Researcher: The target is a phage tail assembly protein from Rhizobium: MKILVNGEEVELTPSEAAELAASAVVAAPTDYSVPKLTVVQRLTDEEAETVYPAMSAMPAKLRFVWDTASEIRSDSEFFGTLQAFLTGTIGPDRAAEVLQPE

The starting minibinder is: SHSLNIRMEVSDDLVVVGRIDPDGNQEHVVTKRLDGKTYRLSVRYDARTGAITYVPDPDGPKPDPAVMANMARNAEFMMRLAERLLREQ

This is the structural model for those sequences.
């Protein structure tokens, strides 16, 4: 683990080093499909109040796909767009939890 | 003060490269190698509004939620680190 600032190595604080080490671990992904209703049901009421109005900013084709789809495949372009949207609105951890397999 | 260019090598397979400008605006790219695939995530922070934008590489493999969350967490760490380093400049 190495940090360079303008080409010069710098040290993290002990707290930063511990936080970074904990953040490095991830489980391996698999291809799956998740029902749209499940995604909606995983949102808290507060998250839904944030997400629903923000969806009006999505391109119309993506909103149409959302309105008509019954499930969302993890390998689809729509899934990737939805994931980025949720990450920006409710954060990366909640986006991952909302979009996880059943 | 001047822009800081930061390279954060978390591991051989997880690197964040980015910049923070004196006005606080930030741009970073997270690169993660996993299972023979290379994932990239572009991240921008707008200091005026506080908005953070995450854009996966449209030409690369699509990260599942766990991979995306991992990359985004490292970008968030970099953003906090960059702000501390700029403040202490």
């Amino acid at each position: 683990m190495k940090i360079l600032v303008n080409g010069e190595e710098v040290e993290l604080t002990p707290s930063e080093a511990a936080e970074l080490a904990a953040s490095a671990v991830v489980a391996a992904p698999t291809d799956y499909s998740v029902p749209k209703l499940t995604v909606v049901q995983r949102l808290t009421d507060e998250e839904a109040e944030t997400v629903y109005p923000a969806m009006s900013a999505m391109p119309a084709k993506l909103r149409f796909v959302w309105d008509t789809a019954s499930e969302i495949r993890s390998d689809s372009e729509f899934f990737g767009t939805l994931q980025a949207f949720l990450t920006g609105t409710i954060g990366p951890d909640r986006a991952a939890e909302v979009l996880q397999p059943e | 003060s001047h822009s800081l260019n930061i390279r954060m090598e978390v591991s051989d397979d997880l690197v964040v490269v980015g910049r923070i400008d004196p006005d606080g605006n930030q741009e970073h790219v997270v690169t993660k190698r996993l299972d023979g695939k290379t994932y990239r995530l572009s991240v921008r922070y707008d200091a005026r509004t506080g908005a953070i934008t995450y854009v996966p590489d449209p030409d690369g493999p699509k990260p599942d939620p766990a991979v995306m969350a991992n990359m985004a967490r490292n970008a968030e760490f970099m953003m906090r680190l960059a702000e501390r380093l700029l403040r202490e400049q």

Where do they meet?

Modeller: The binder's first strand pairs with the target's edge from K2 to N6. Its helix lies against target L12, E16, E19 and L20, and reaches a second patch around target F79, Q83, A84 and P92. All structures and binding changes here are computational predictions, not experimental observations. Each trial modifies the best design so far, called the parent.

Researcher: What does L4N do in the binder's first strand?

Modeller: Predicted affinity is lower, so leucine stays. It rests against target V5, whereas the asparagine variant has no reliable placement. A polar amide is probably a poor partner for that valine.

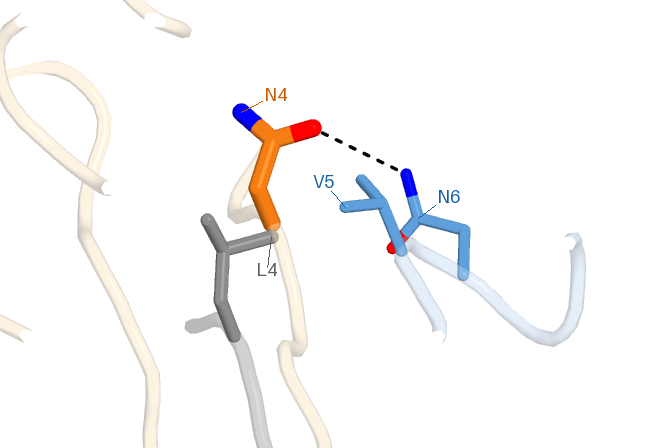
Binder L4N near target V5 and N6, with the old side chain gray, the new one orange and target residues blue. Dashes in these pictures mark polar contacts in a single prediction; the text goes by what most predictions agree on, which may be fewer bonds.

Researcher: And L85Y, late in the binder's helix?

Modeller: It is predicted to be harmful and is dropped. Leucine only grazes target V5, yet with tyrosine the binding arrangement becomes uncertain. The ring may need more room than is available.

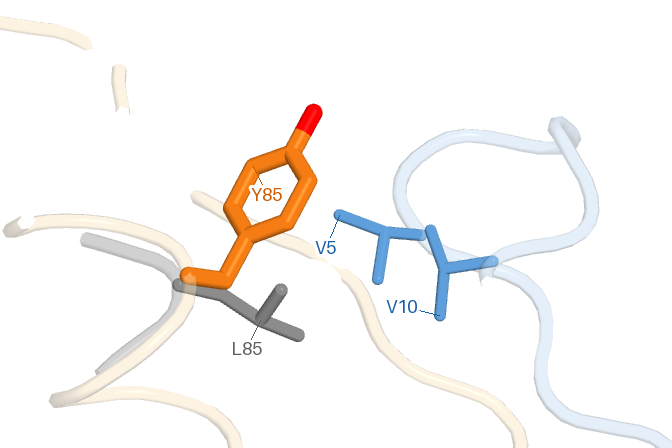
Binder L85Y near target V5 and V10.

Researcher: What about E76M, midway along the helix?

Modeller: The predicted effect is negative, so the parent stands. Glutamate lies against target P92, and the methionine variant cannot be placed with confidence. That contact alone does not explain the preference.

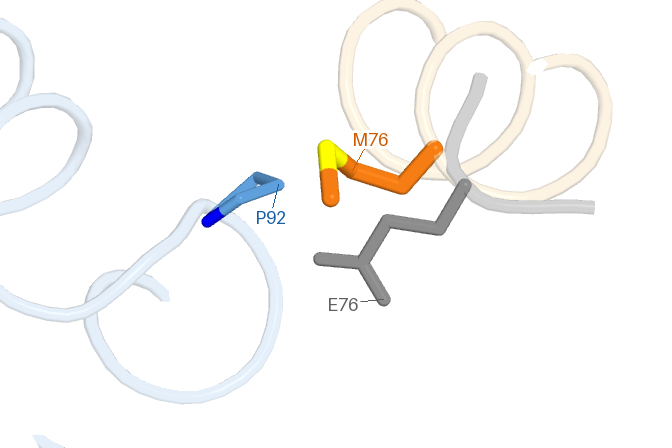
Binder E76M beside target P92.

Researcher: How does R84L fare, farther along?

Modeller: It is predicted to weaken binding and is discarded. Arginine lies against target E16 and forms a salt bridge with it. Leucine cannot pair charges, which may be why no dependable complex emerges.

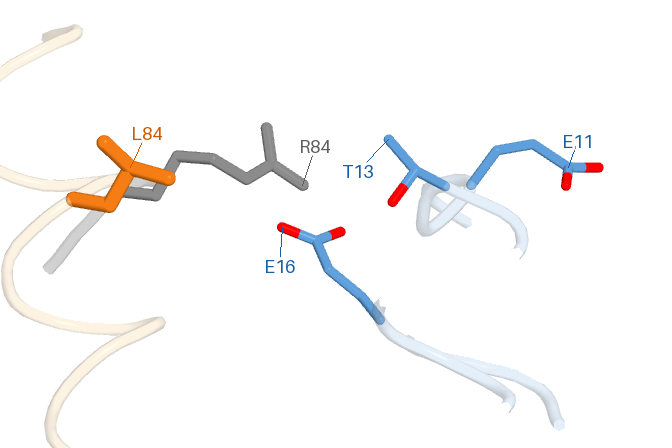
Binder R84L near target E11, T13 and E16.

Researcher: Suppose D64S, in the loop before the helix, comes with N74E, within it.

Modeller: Predicted affinity is higher, and this becomes the parent. Serine keeps the contact with target P29, and the backbones of binder P63 and S64 gain hydrogen bonds to target Q83. Binder S3 also gains one to target N6. Meanwhile, position 74 loses its hydrogen bonds to target S23 and has no steady partner, and some packing on target K2, L4 and E77 disappears. The new bonds may outweigh the losses, but neither replacement can be credited alone.

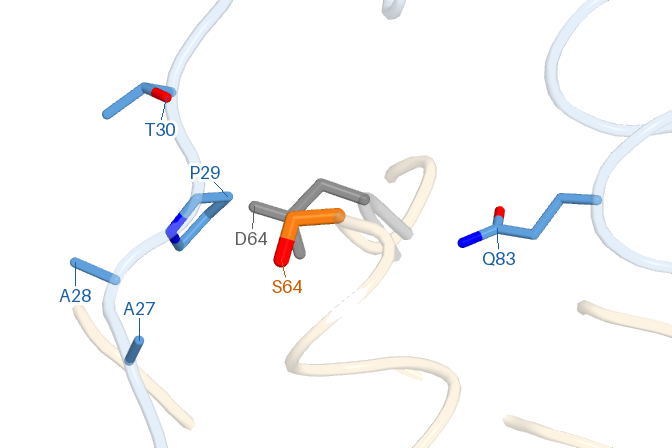
Binder D64S near target A27, A28, P29, T30 and Q83.

Researcher: What if E9P, in the first strand, is combined with S64N?

Modeller: The pair is predicted to be harmless but no improvement, so the parent stays. Proline, which lacks an amide hydrogen, loses the backbone bond to target K2. Asparagine still touches target P29 but loses the bond to Q83. Packing shifts too, with gains on target I3 and L4 perhaps offsetting losses on V5 and L12.

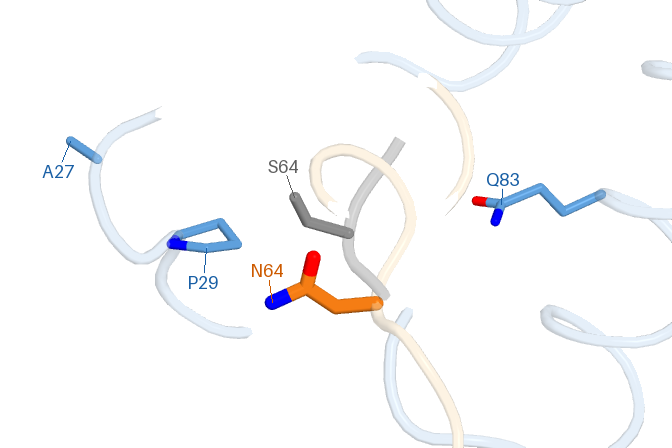
Binder S64N near target A27, P29 and Q83.

Researcher: And A72E with R84P, both in the helix?

Modeller: Together they are computed to be very unfavorable and are rejected. In the parent, binder A72 touches target P92 and binder R84 pairs with target E16; the variant has no trustworthy placement. Proline removes the charge and may disrupt the helix, while glutamate may crowd target P92. This trial cannot separate those effects.

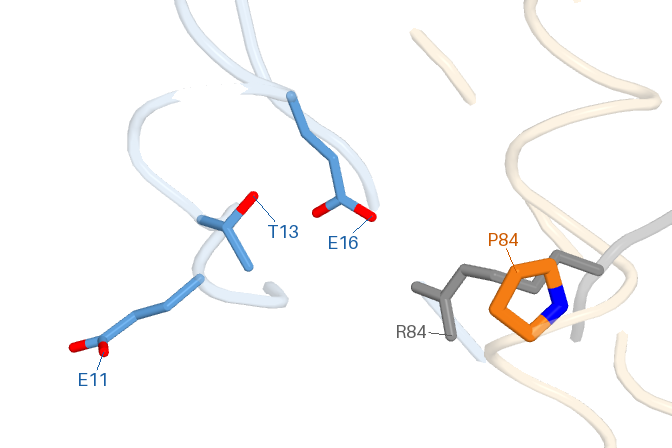
Binder R84P near target E11, T13 and E16.

Researcher: What happens with P65V, at the start of the helix?

Modeller: It is predicted to strengthen binding greatly and is carried forward. Proline touches target Y32, F79, A96 and L99. Valine keeps F79 and A96, adds packing on target Q83, and takes over the backbone hydrogen bond to Q83 from binder P63. Valine's free backbone NH plausibly allows this. Binder Y54 and M68 also settle against target A84, and binder R73 against target P92.

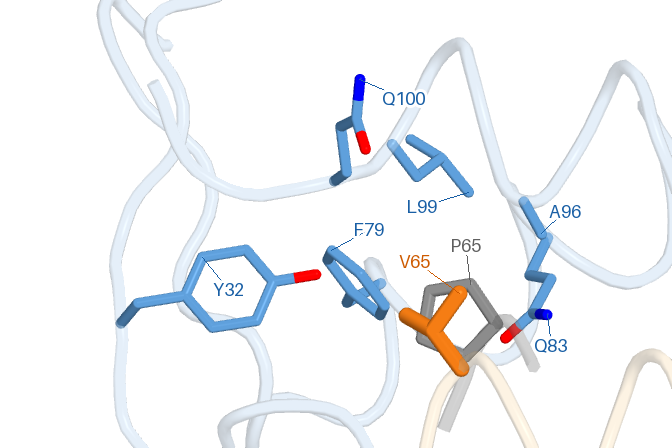
Binder P65V among target Y32, F79, Q83, A96 and L99.

Researcher: Back in the first strand, what about R7D?

Modeller: Predicted affinity is lower, so arginine remains. Both residues make a backbone hydrogen bond with target L4, so the contacts offer no explanation. Aspartate's poor strand propensity may contribute.

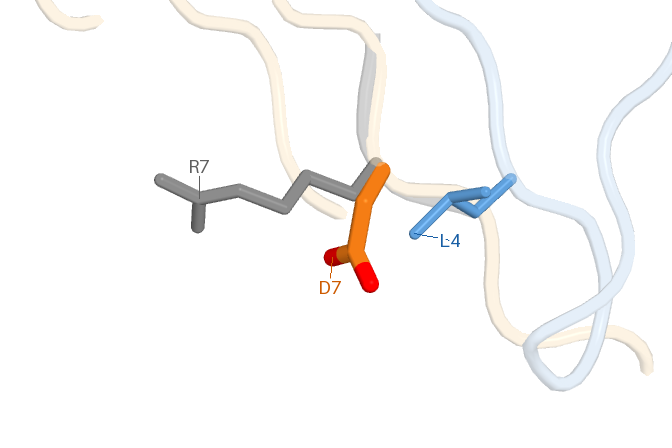
Binder R7D beside target L4.

Researcher: And I52L, in the binder's fifth strand?

Modeller: The predicted effect is negative, and isoleucine stays. Either side chain only brushes target G88, but with leucine, binder Y54 loses its contact with target A84. Isoleucine may help position that neighbor.

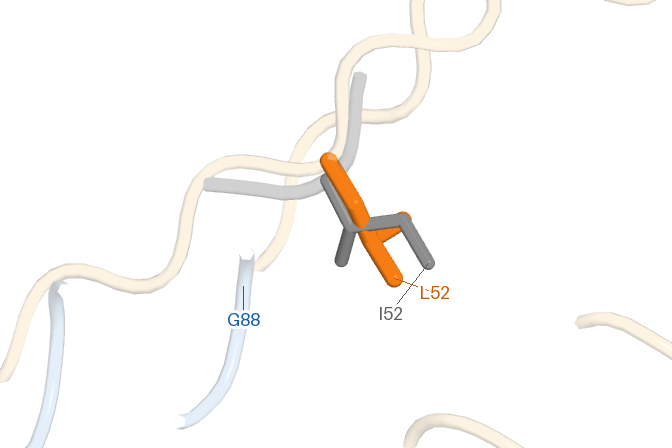
Binder I52L near target G88.

Researcher: How does E76F fare in the helix?

Modeller: It is predicted to be very harmful and is dropped. Glutamate's contact with target P92 gives way to an uncertain arrangement. Since methionine is also disfavored, this position may need a charged or polar end rather than more hydrophobic surface.

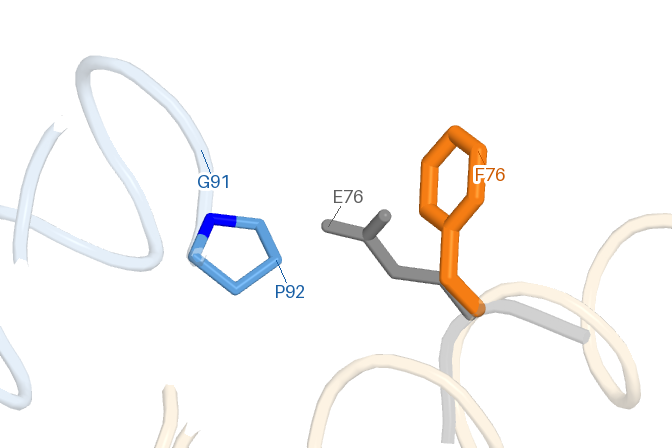
Binder E76F, laid onto the parent's pose, near target G91 and P92.

Researcher: What does L4F do in the binder's first strand?

Modeller: Predicted affinity is much lower, so the parent stands. Phenylalanine loses leucine's packing on target V5 and only skims N6. Binder S3 and N5 lose hydrogen bonds to target N6, and binder Y54 leaves target A84, despite new packing by binder M8 and L85. Together with L4N, this suggests that shape matters as well as hydrophobicity.

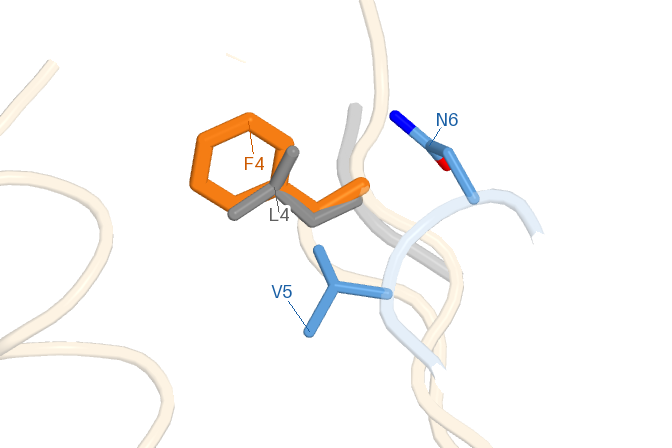
Binder L4F near target V5 and N6.

Researcher: And M68F, early in the helix?

Modeller: It is computed to be highly favorable and joins the parent. Phenylalanine keeps methionine's contacts with target Q83 and A84 and adds T87. The broad, rigid ring probably covers this face of the target helix better.

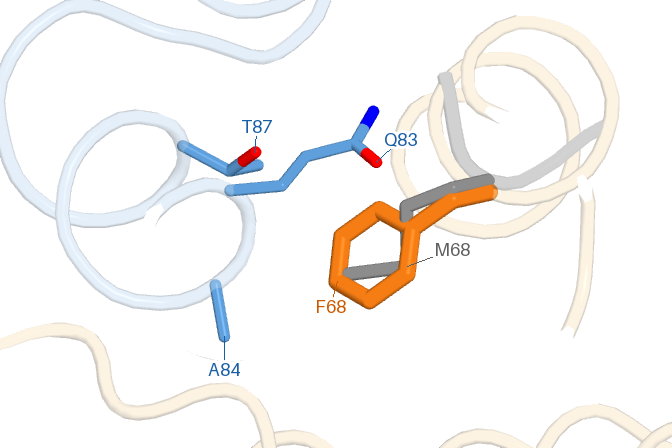
Binder M68F beside target Q83, A84 and T87.

Researcher: What about K62N, in the loop before the helix?

Modeller: The replacement is predicted to weaken binding and is not kept. Lysine hydrogen-bonds to the backbone of target S74 and lies along D75. Asparagine hardly meets D75, probably because it is too short.

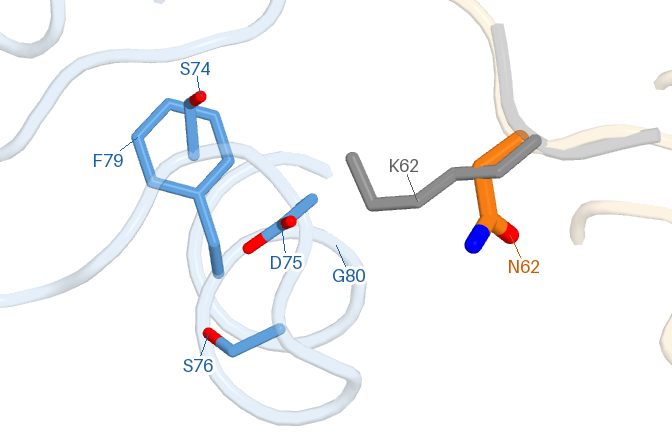
Binder K62N near target S74, D75 and S76.

Researcher: Suppose the helix takes F68Y and A69W together.

Modeller: The predicted effect is strongly negative, so neither is adopted. Binder F68 covers target Q83, A84 and T87, while binder A69 lightly touches target Q83, P92 and A96. The variant has no convincing docking position. Tryptophan may be too bulky, or tyrosine's hydroxyl costly to bury, but neither cause is isolated.

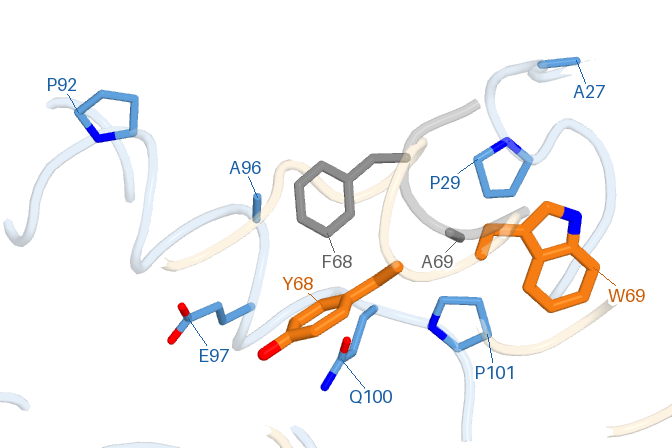
Binder F68Y and A69W with target P29, P92, A96 and Q100.

Researcher: And E9K, in the first strand?

Modeller: Predicted affinity is about the same, and the parent is retained. The backbone bond to target K2 goes, and lysine only grazes target M1. Packing is gained on target I3, L4 and L20 and lost on V5, L12 and T13. As in the trial containing E9P, this end of the strand pairing seems tolerant.

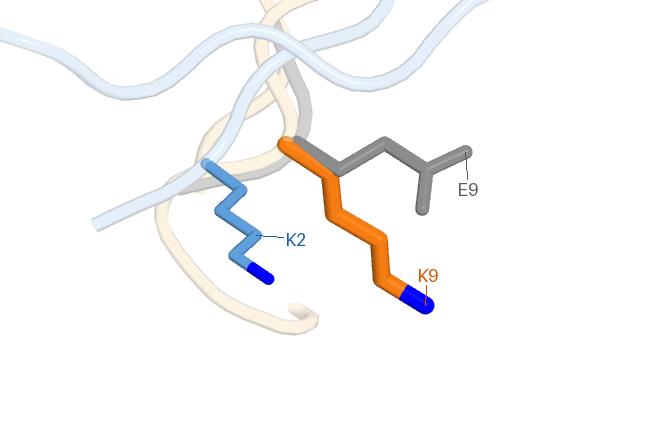
Binder E9K near target K2.

Researcher: Which design is best overall?

Modeller: The one carrying D64S, N74E, P65V and M68F, with a confidently modelled interface and much higher predicted affinity than the start: SHSLNIRMEVSDDLVVVGRIDPDGNQEHVVTKRLDGKTYRLSVRYDARTGAITYVPDPDGPKPSVAVFANMAREAEFMMRLAERLLREQ

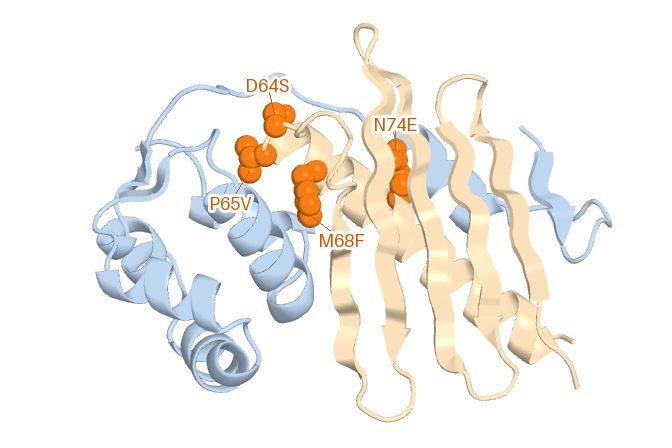
The final complex, with the target pale blue, the binder pale orange and side chains that differ from the start as orange spheres.

Researcher: So what does this target want from a binder?

Modeller: The predictions favor a strand paired with the target's edge through binder N5 and R7, with leucine at binder position 4 against target V5. Around target Q83, they favor valine at binder position 65, offering packing and a backbone hydrogen bond, and phenylalanine at 68, reaching target A84 and T87. Long, positive side chains suit binder positions 62 and 84, beside target D75 and E16 respectively. Binder Y54 and F77 supply further packing, and R73 and R80 salt bridges, though no trial varies them. Binder S64 and E74 are supported only as a pair.

On the binder, the predictions disfavor asparagine or phenylalanine at 4, aspartate at 7, leucine at 52, hydrophobic replacements for E76, tyrosine at 85, and short, neutral replacements at 62 or 84. They also count against combining A72E with R84P, or F68Y with A69W.